The surface this nanobody covers on Deinococcus radiodurans ribosome maturation factor RimM is a largely hydrophobic patch of strands, bordered by loops and an acidic stretch near the C-terminus. All structures and outcomes here are computed predictions, and none has been measured.

Target: MTRPEASGPPDATRLGHLLGPHGVQGGIKLYVLGDPAQVLALKRVYVESRGWLSLRRAEGMPPNLVLYLAGVSSREGAEELRGLQVYATDAELPDLEEGTFYYHDLRGLEVYGAGGERLGTVSDVMDAGHQDLLVVDYGGGTSFVPLQAPYVEVPLAGGKPGAVHLTADAPAGLIGPEPGEEDGAAES

Starting binder: QLQLVESGGGLVQAGGSMRLSCAASRNIEGYLVGWHRQAPGKQRELVAKIMLDKAIYADSVKGRFTISRDNTKNTVYLQMNSLKVEDTAVYYCAAYDLYSGEWYWGQGTQVTVSS

Numbering runs sequentially along each chain, without an antibody scheme. Residues belong to the binder unless marked as the target's. Each mutant is built on and compared with the incumbent, the best design so far.

In which direction does D53M push binding? D53, in CDR2, only grazes target M126.

Result: Nowhere; predicted binding stays about level, and the incumbent stands. Methionine also just brushes target M126, apparently burying little extra surface.

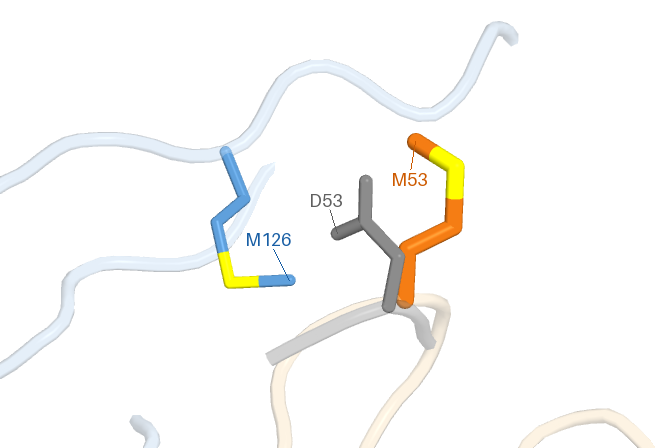
D53M beside target M126, with the old side chain gray, the new one orange and the target blue. Only one of the repeated predictions is pictured each time, with dashes for its possible hydrogen bonds; a bond that most other predictions lack is treated as absent in the text.

Is M51E+G101Y favourable or unfavourable for binding? M51 in CDR2 rests on target L133 and F144, while G101 in CDR3 skims target P171.

Result: Strongly unfavourable, by prediction. The mutant has no reliable placement. A charge against hydrophobic residues could be costly, but this pair alone cannot apportion blame.

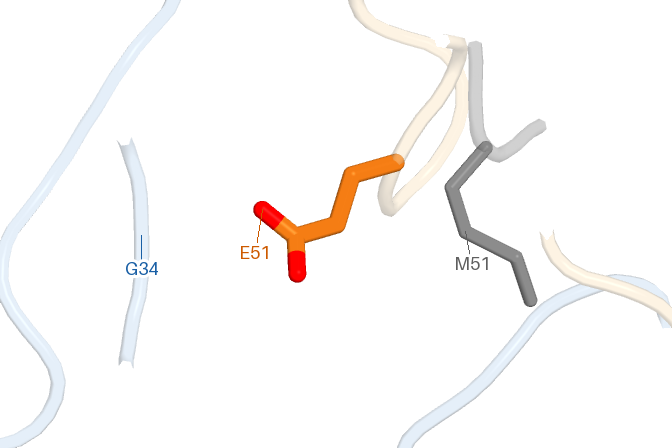
M51E near target G34, with the old binder overlaid on the new pose.

Would G101Y alone, at that glancing contact with target P171, count as affinity-maturing?

Result: No, it erodes predicted affinity. Tyrosine hydrogen-bonds to target Q148 and meets target Y151 and P171, but binder Y96, L98 and Y99 each lose a contact, suggesting that the bulk unseats CDR3. The previous pair fares worse still, implicating M51E too.

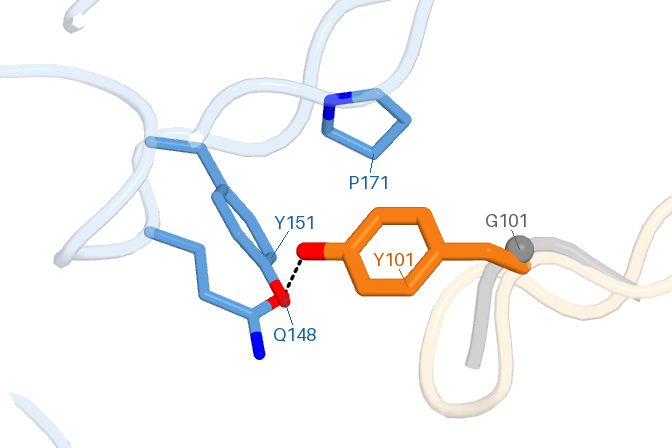
G101Y with target Q148, Y151 and P171, the old binder overlaid on the new pose.

Is K49R+D53V+I56W tolerated without loss of affinity? In CDR2, K49 bonds to the target's T142 backbone and E178 carboxylate, D53 grazes target M126, and I56 lies on target T142 and F144.

Result: No, modelled affinity is lost. The binder docks differently, against target D90, L96, E97 and E98. The larger side chains may not fit the original site.

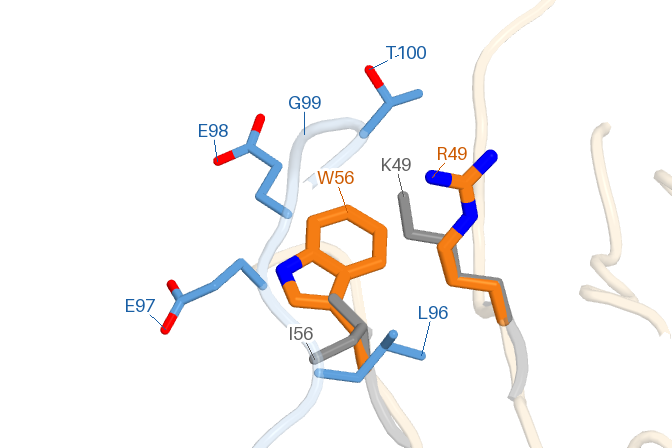
K49R+I56W by target residues L96 to T100, the old binder overlaid on the new pose.

Is W103Y affinity-enhancing, affinity-reducing or affinity-neutral? W103 in CDR3 lies against target E178 and P179.

Result: Slightly affinity-reducing, as computed. Tyrosine keeps target P179 but loses target E178, probably because its smaller ring covers less of that stretch.

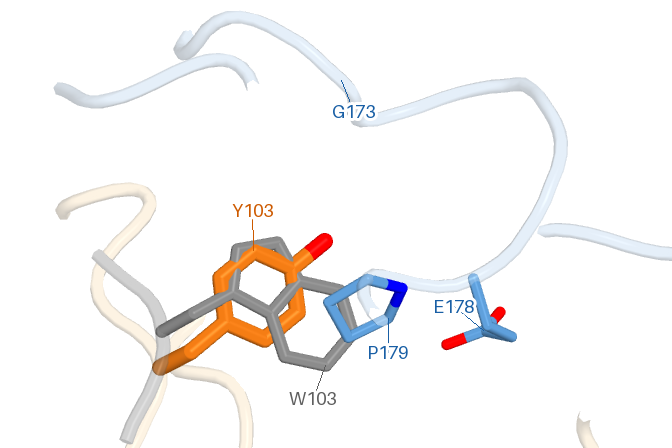
W103Y with target G173, E178 and P179.

What's K54R likely to do to binding? K54 in CDR2 leans on target M126, V135 and F144.

Result: It is predicted to enhance it slightly, and K54R enters the incumbent. Arginine gives up target V135, keeps the other two contacts and forms a salt bridge with target D124, a trade that may explain the small gain.

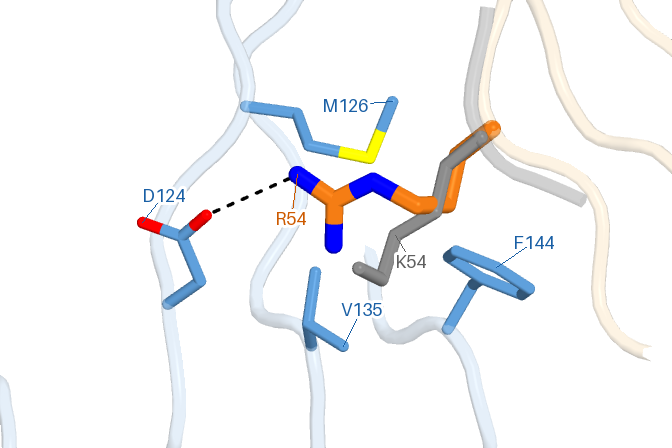
K54R among target D124, M126, V135 and F144.

In which direction does L98I+G101L push binding? L98 in CDR3 sits on target F144 and P146, and G101 skims target P171.

Result: Downward, in the prediction. I98 trades target F144 for target L133, L101 presses on target P171, and Y99 loses its packing against target Y151. Either replacement could be disturbing the loop.

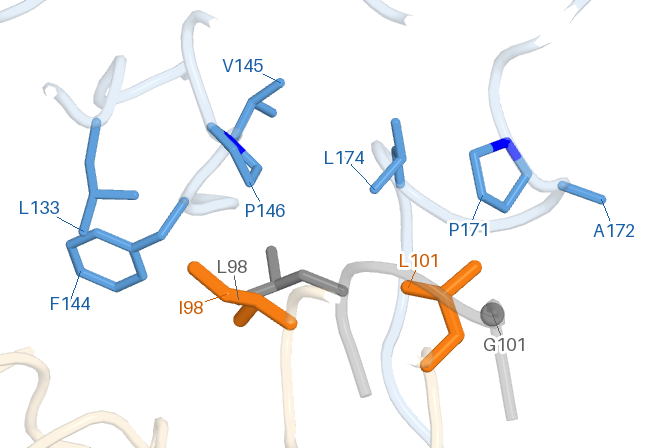
L98I+G101L with target L133, F144, P146 and P171.

Is L52F+R54L+G101I favourable or unfavourable? L52 in CDR2 touches target M126, A128 and L133. R54 pairs with target D124 and lies over target M126 and F144, and G101 grazes target P171.

Result: Predicted to be very unfavourable. No dependable pose emerges, so contacts cannot explain the drop, though this is another losing mutant with bulk at 101.

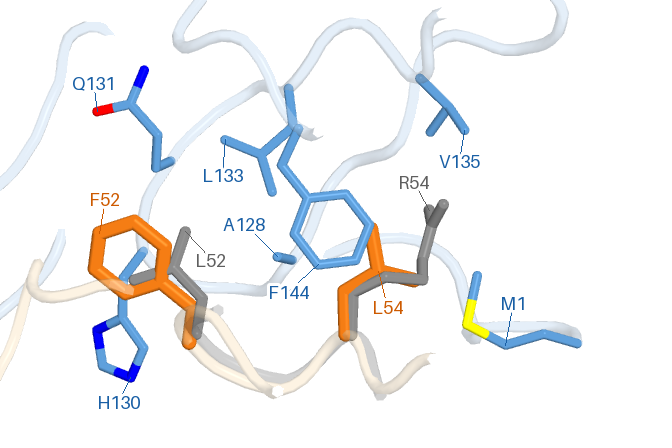
R54L+L52F near target A128, L133, V135 and F144, the old binder overlaid on the new pose.

Would I56V+Y96F be considered affinity-maturing? I56 contacts target T142 and F144, and Y96 in CDR3 contacts target L174.

Result: Yes, it matures predicted affinity, and both replacements are carried forward. Each trims a side chain, by a methylene or a hydroxyl, while keeping the same partners. The contacts reveal neither the reason for the gain nor which replacement supplies it.

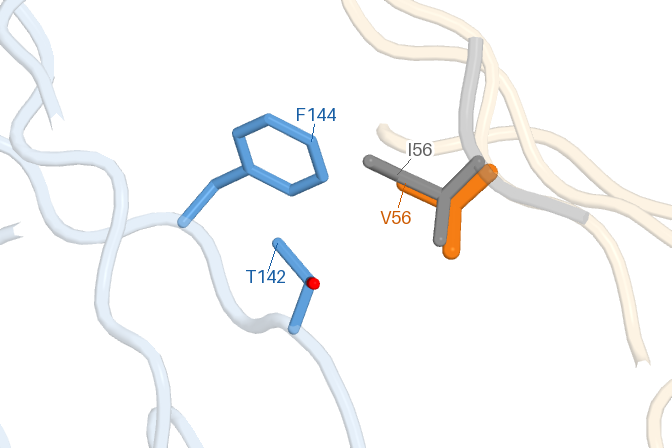
I56V against target T142 and F144.

Is G30L+L32Q+A55P tolerated without loss of affinity? L32 in CDR1 rests on target F144, while G30 in CDR1 and A55 in CDR2 make no lasting contact.

Result: Yes, and computed affinity even improves slightly, so all three join the incumbent. Q32 hydrogen-bonds to target E178, L30 brushes target Q131, P55 stays clear, and the L46 backbone bonds to target E181. The polar links may help, but no replacement is tested separately.

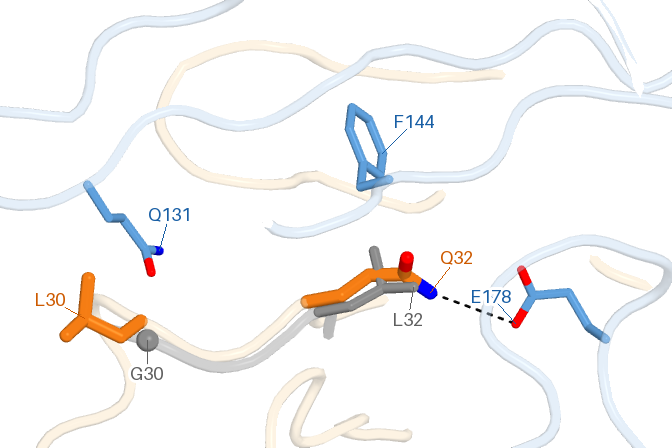
L32Q+G30L with target Q131, F144 and E178.

Which category fits Y99W+G101W: enhancing, reducing or neutral? Y99 in CDR3 hydrogen-bonds to target Q131 and nestles against target P146 and Y151. G101 skims target P171 and A172.

Result: Affinity-reducing, as modelled. The pose shifts, W99 lacks the hydrogen bond, and W101 reaches target L174 while F96 loses it. Two indole rings may crowd the loop.

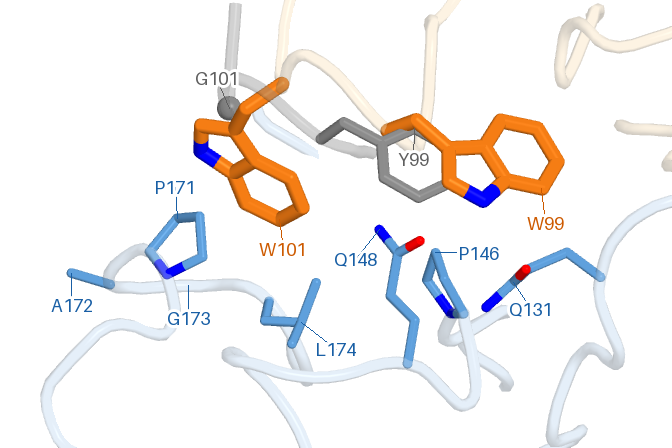
Y99W+G101W with target Q131, P146, P171 and L174.

What's F96V+L98W likely to do to binding? Both original residues touch target L174, and L98 also meets target F144 and P146.

Result: It is expected to diminish it greatly. V96 holds no steady contact, W98 spreads over target L133 and F144 to P146, and Y99 loses target P146 and Y151. Leaving target L174 uncovered and dislodging Y99 are plausible costs.

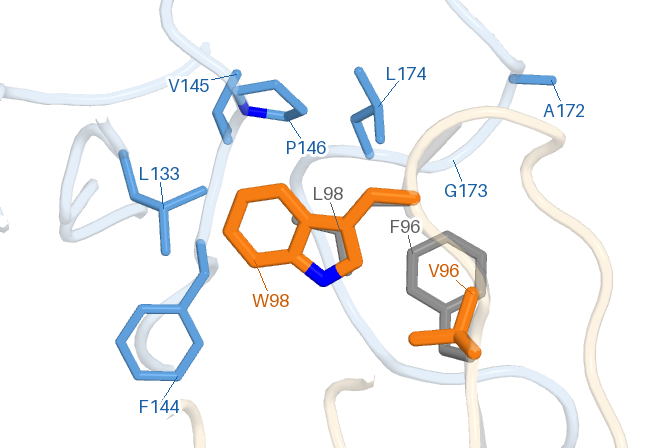
L98W+F96V with target L133, F144, P146 and L174.

In which direction does R54Y push binding? R54 has the salt bridge to target D124 and lies across target M126 and F144.

Result: Nowhere; modelled binding stays about the same, and R54 remains. Tyrosine loses the bridge but covers target M126, V135 and F144, suggesting that aromatic packing can stand in for the charge pair.

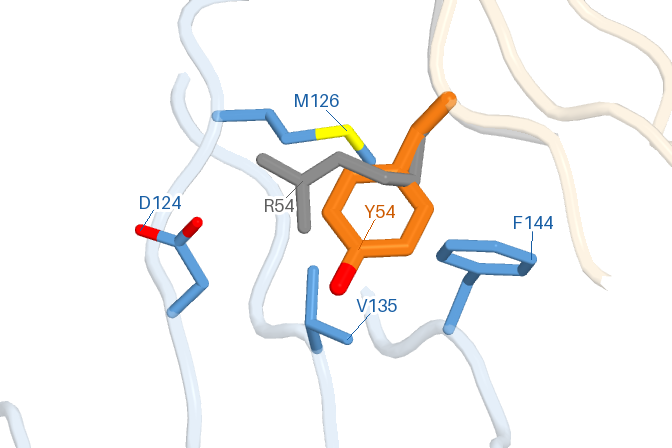
R54Y among target D124, M126, V135 and F144.

Is M51V+L98V favourable or unfavourable? M51 covers target L133 and F144, and L98 covers target F144, P146 and L174.

Result: Unfavourable, by prediction. V51 loses target L133, V98 loses target F144, and Q32 and K49 each drop a hydrogen bond. The shorter side chains probably leave the hydrophobic patch underfilled.

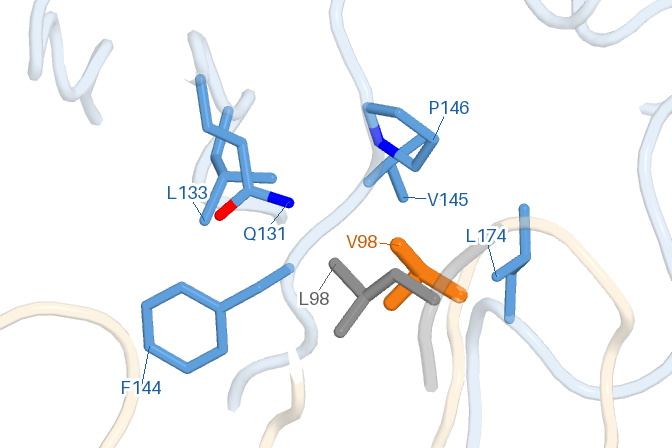
L98V, from M51V+L98V, with target L133, F144, P146 and L174.

Would S100F+W103T count as affinity-maturing? S100 in CDR3 grazes target P171, and W103 lies along target E178 and P179.

Result: No, it sharply erodes predicted affinity. In a shifted pose, F100 meets target H17 and L19, and T103 merely brushes target E181. Losing the broad ring may matter, as may the bulk at 100.

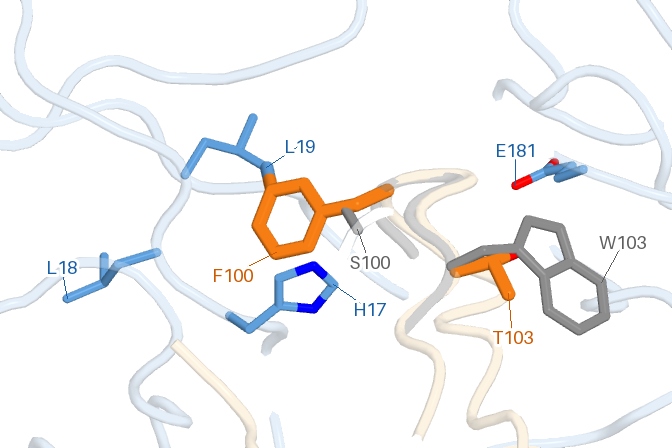
S100F+W103T with target H17, L19 and E181, the old binder overlaid on the new pose.

Is L98F+Y99L+W103K tolerated without loss of affinity? L98 touches target F144, P146 and L174; Y99, target Q131, P146 and Y151; and W103, target E178 and P179.

Result: No, much computed affinity is lost. The pose shifts, with F98 meeting target L133 and L99 reaching target L19 and Y31. K103 forms salt bridges with target E178 and E181, but Q32 and K49 lose their bonds to target E178, so the new charge may compete with existing partners.

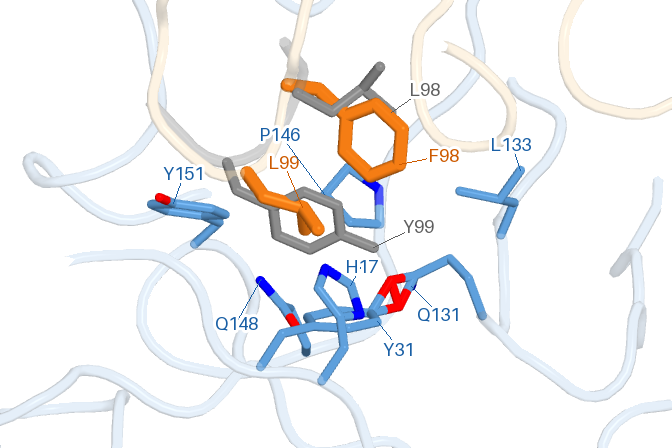
Y99L+L98F with target Y31, Q131, P146 and Y151, the old binder overlaid on the new pose.

Is L98V by itself enhancing, reducing or neutral? The leucine spans target F144, P146 and L174.

Result: Roughly affinity-neutral in the prediction, and L98 stays. Valine keeps target P146 and L174, so the third contact seems dispensable. This points to M51V, alone or in combination, as the trouble in M51V+L98V.

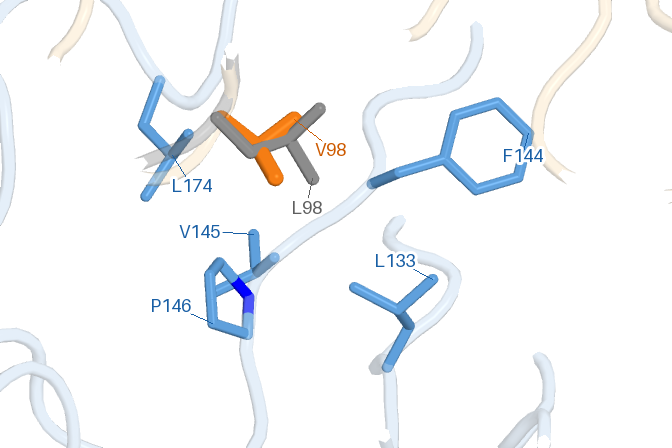
L98V with target F144, P146 and L174.

What's K49N+M51T+W103R likely to do to binding? K49 bonds to the target's T142 backbone, leans on target F144 and pairs with target E178. M51 covers target L133 and F144, and W103 lies along target E178 and P179.

Result: It is predicted to diminish it severely. The mutant finds no reliable placement, so its contacts cannot be read. Giving up a salt bridge and two hydrophobic side chains at once is a plausible cause, but the share of each is unknown.

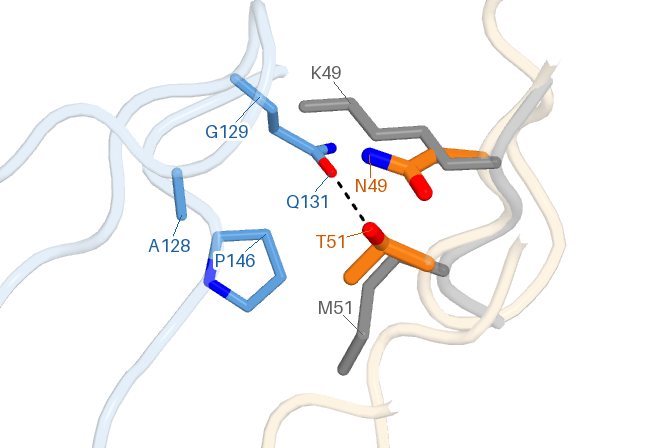
M51T+K49N near target A128, G129, Q131 and P146, the old binder overlaid on the new pose.

In which direction does L52G push binding? L52 rests on target M126, A128 and L133.

Result: Slightly upward, as computed, and L52G enters the incumbent. Glycine only grazes target A128, so contacts do not explain the gain. Its backbone freedom might let CDR2 settle more comfortably.

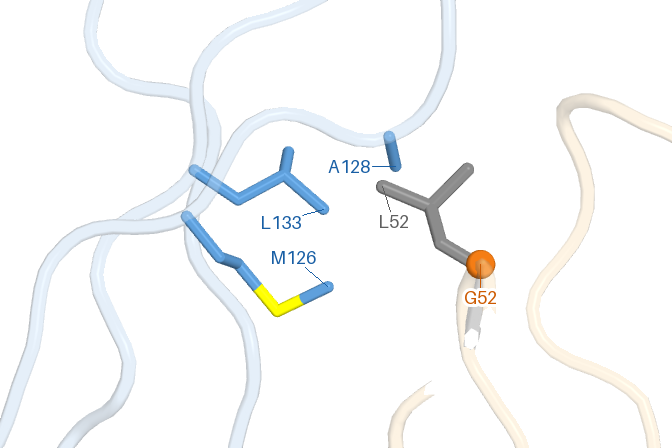
L52G with target M126, A128 and L133.

The best design overall carries G30L+L32Q+L52G+K54R+A55P+I56V+Y96F. It is predicted to bind far better than the start, with a confidently modelled interface.

Final binder: QLQLVESGGGLVQAGGSMRLSCAASRNIELYQVGWHRQAPGKQRELVAKIMGDRPVYADSVKGRFTISRDNTKNTVYLQMNSLKVEDTAVYYCAAFDLYSGEWYWGQGTQVTVSS

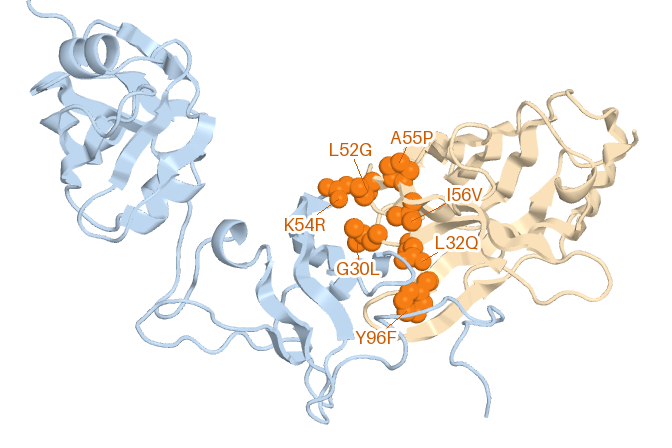
The final complex, with the target pale blue, the binder pale orange and side chains that differ from the start as orange spheres.

For this target, the predictions favour moderately sized hydrophobic side chains over the strands and the adjoining loop: M51 on target L133 and F144, V56 on target T142 and F144, F96 on target L174, and leucine or valine at 98 on target P146 and L174. Y99 adds packing and hydrogen bonds at target Q131 and Y151. Position 54 takes arginine or tyrosine, and position 52 needs no side chain.

Along the acidic stretch, they favour K49 and Q32 as polar partners for target E178, with W103 and framework residues H36, R44, L46 and W105 covering target E178 to G180. They argue against bulk at 101, a charged or shortened residue at 51, and a smaller side chain at 103, although much of that evidence comes from combined replacements. New contacts tend not to pay when they displace these existing ones.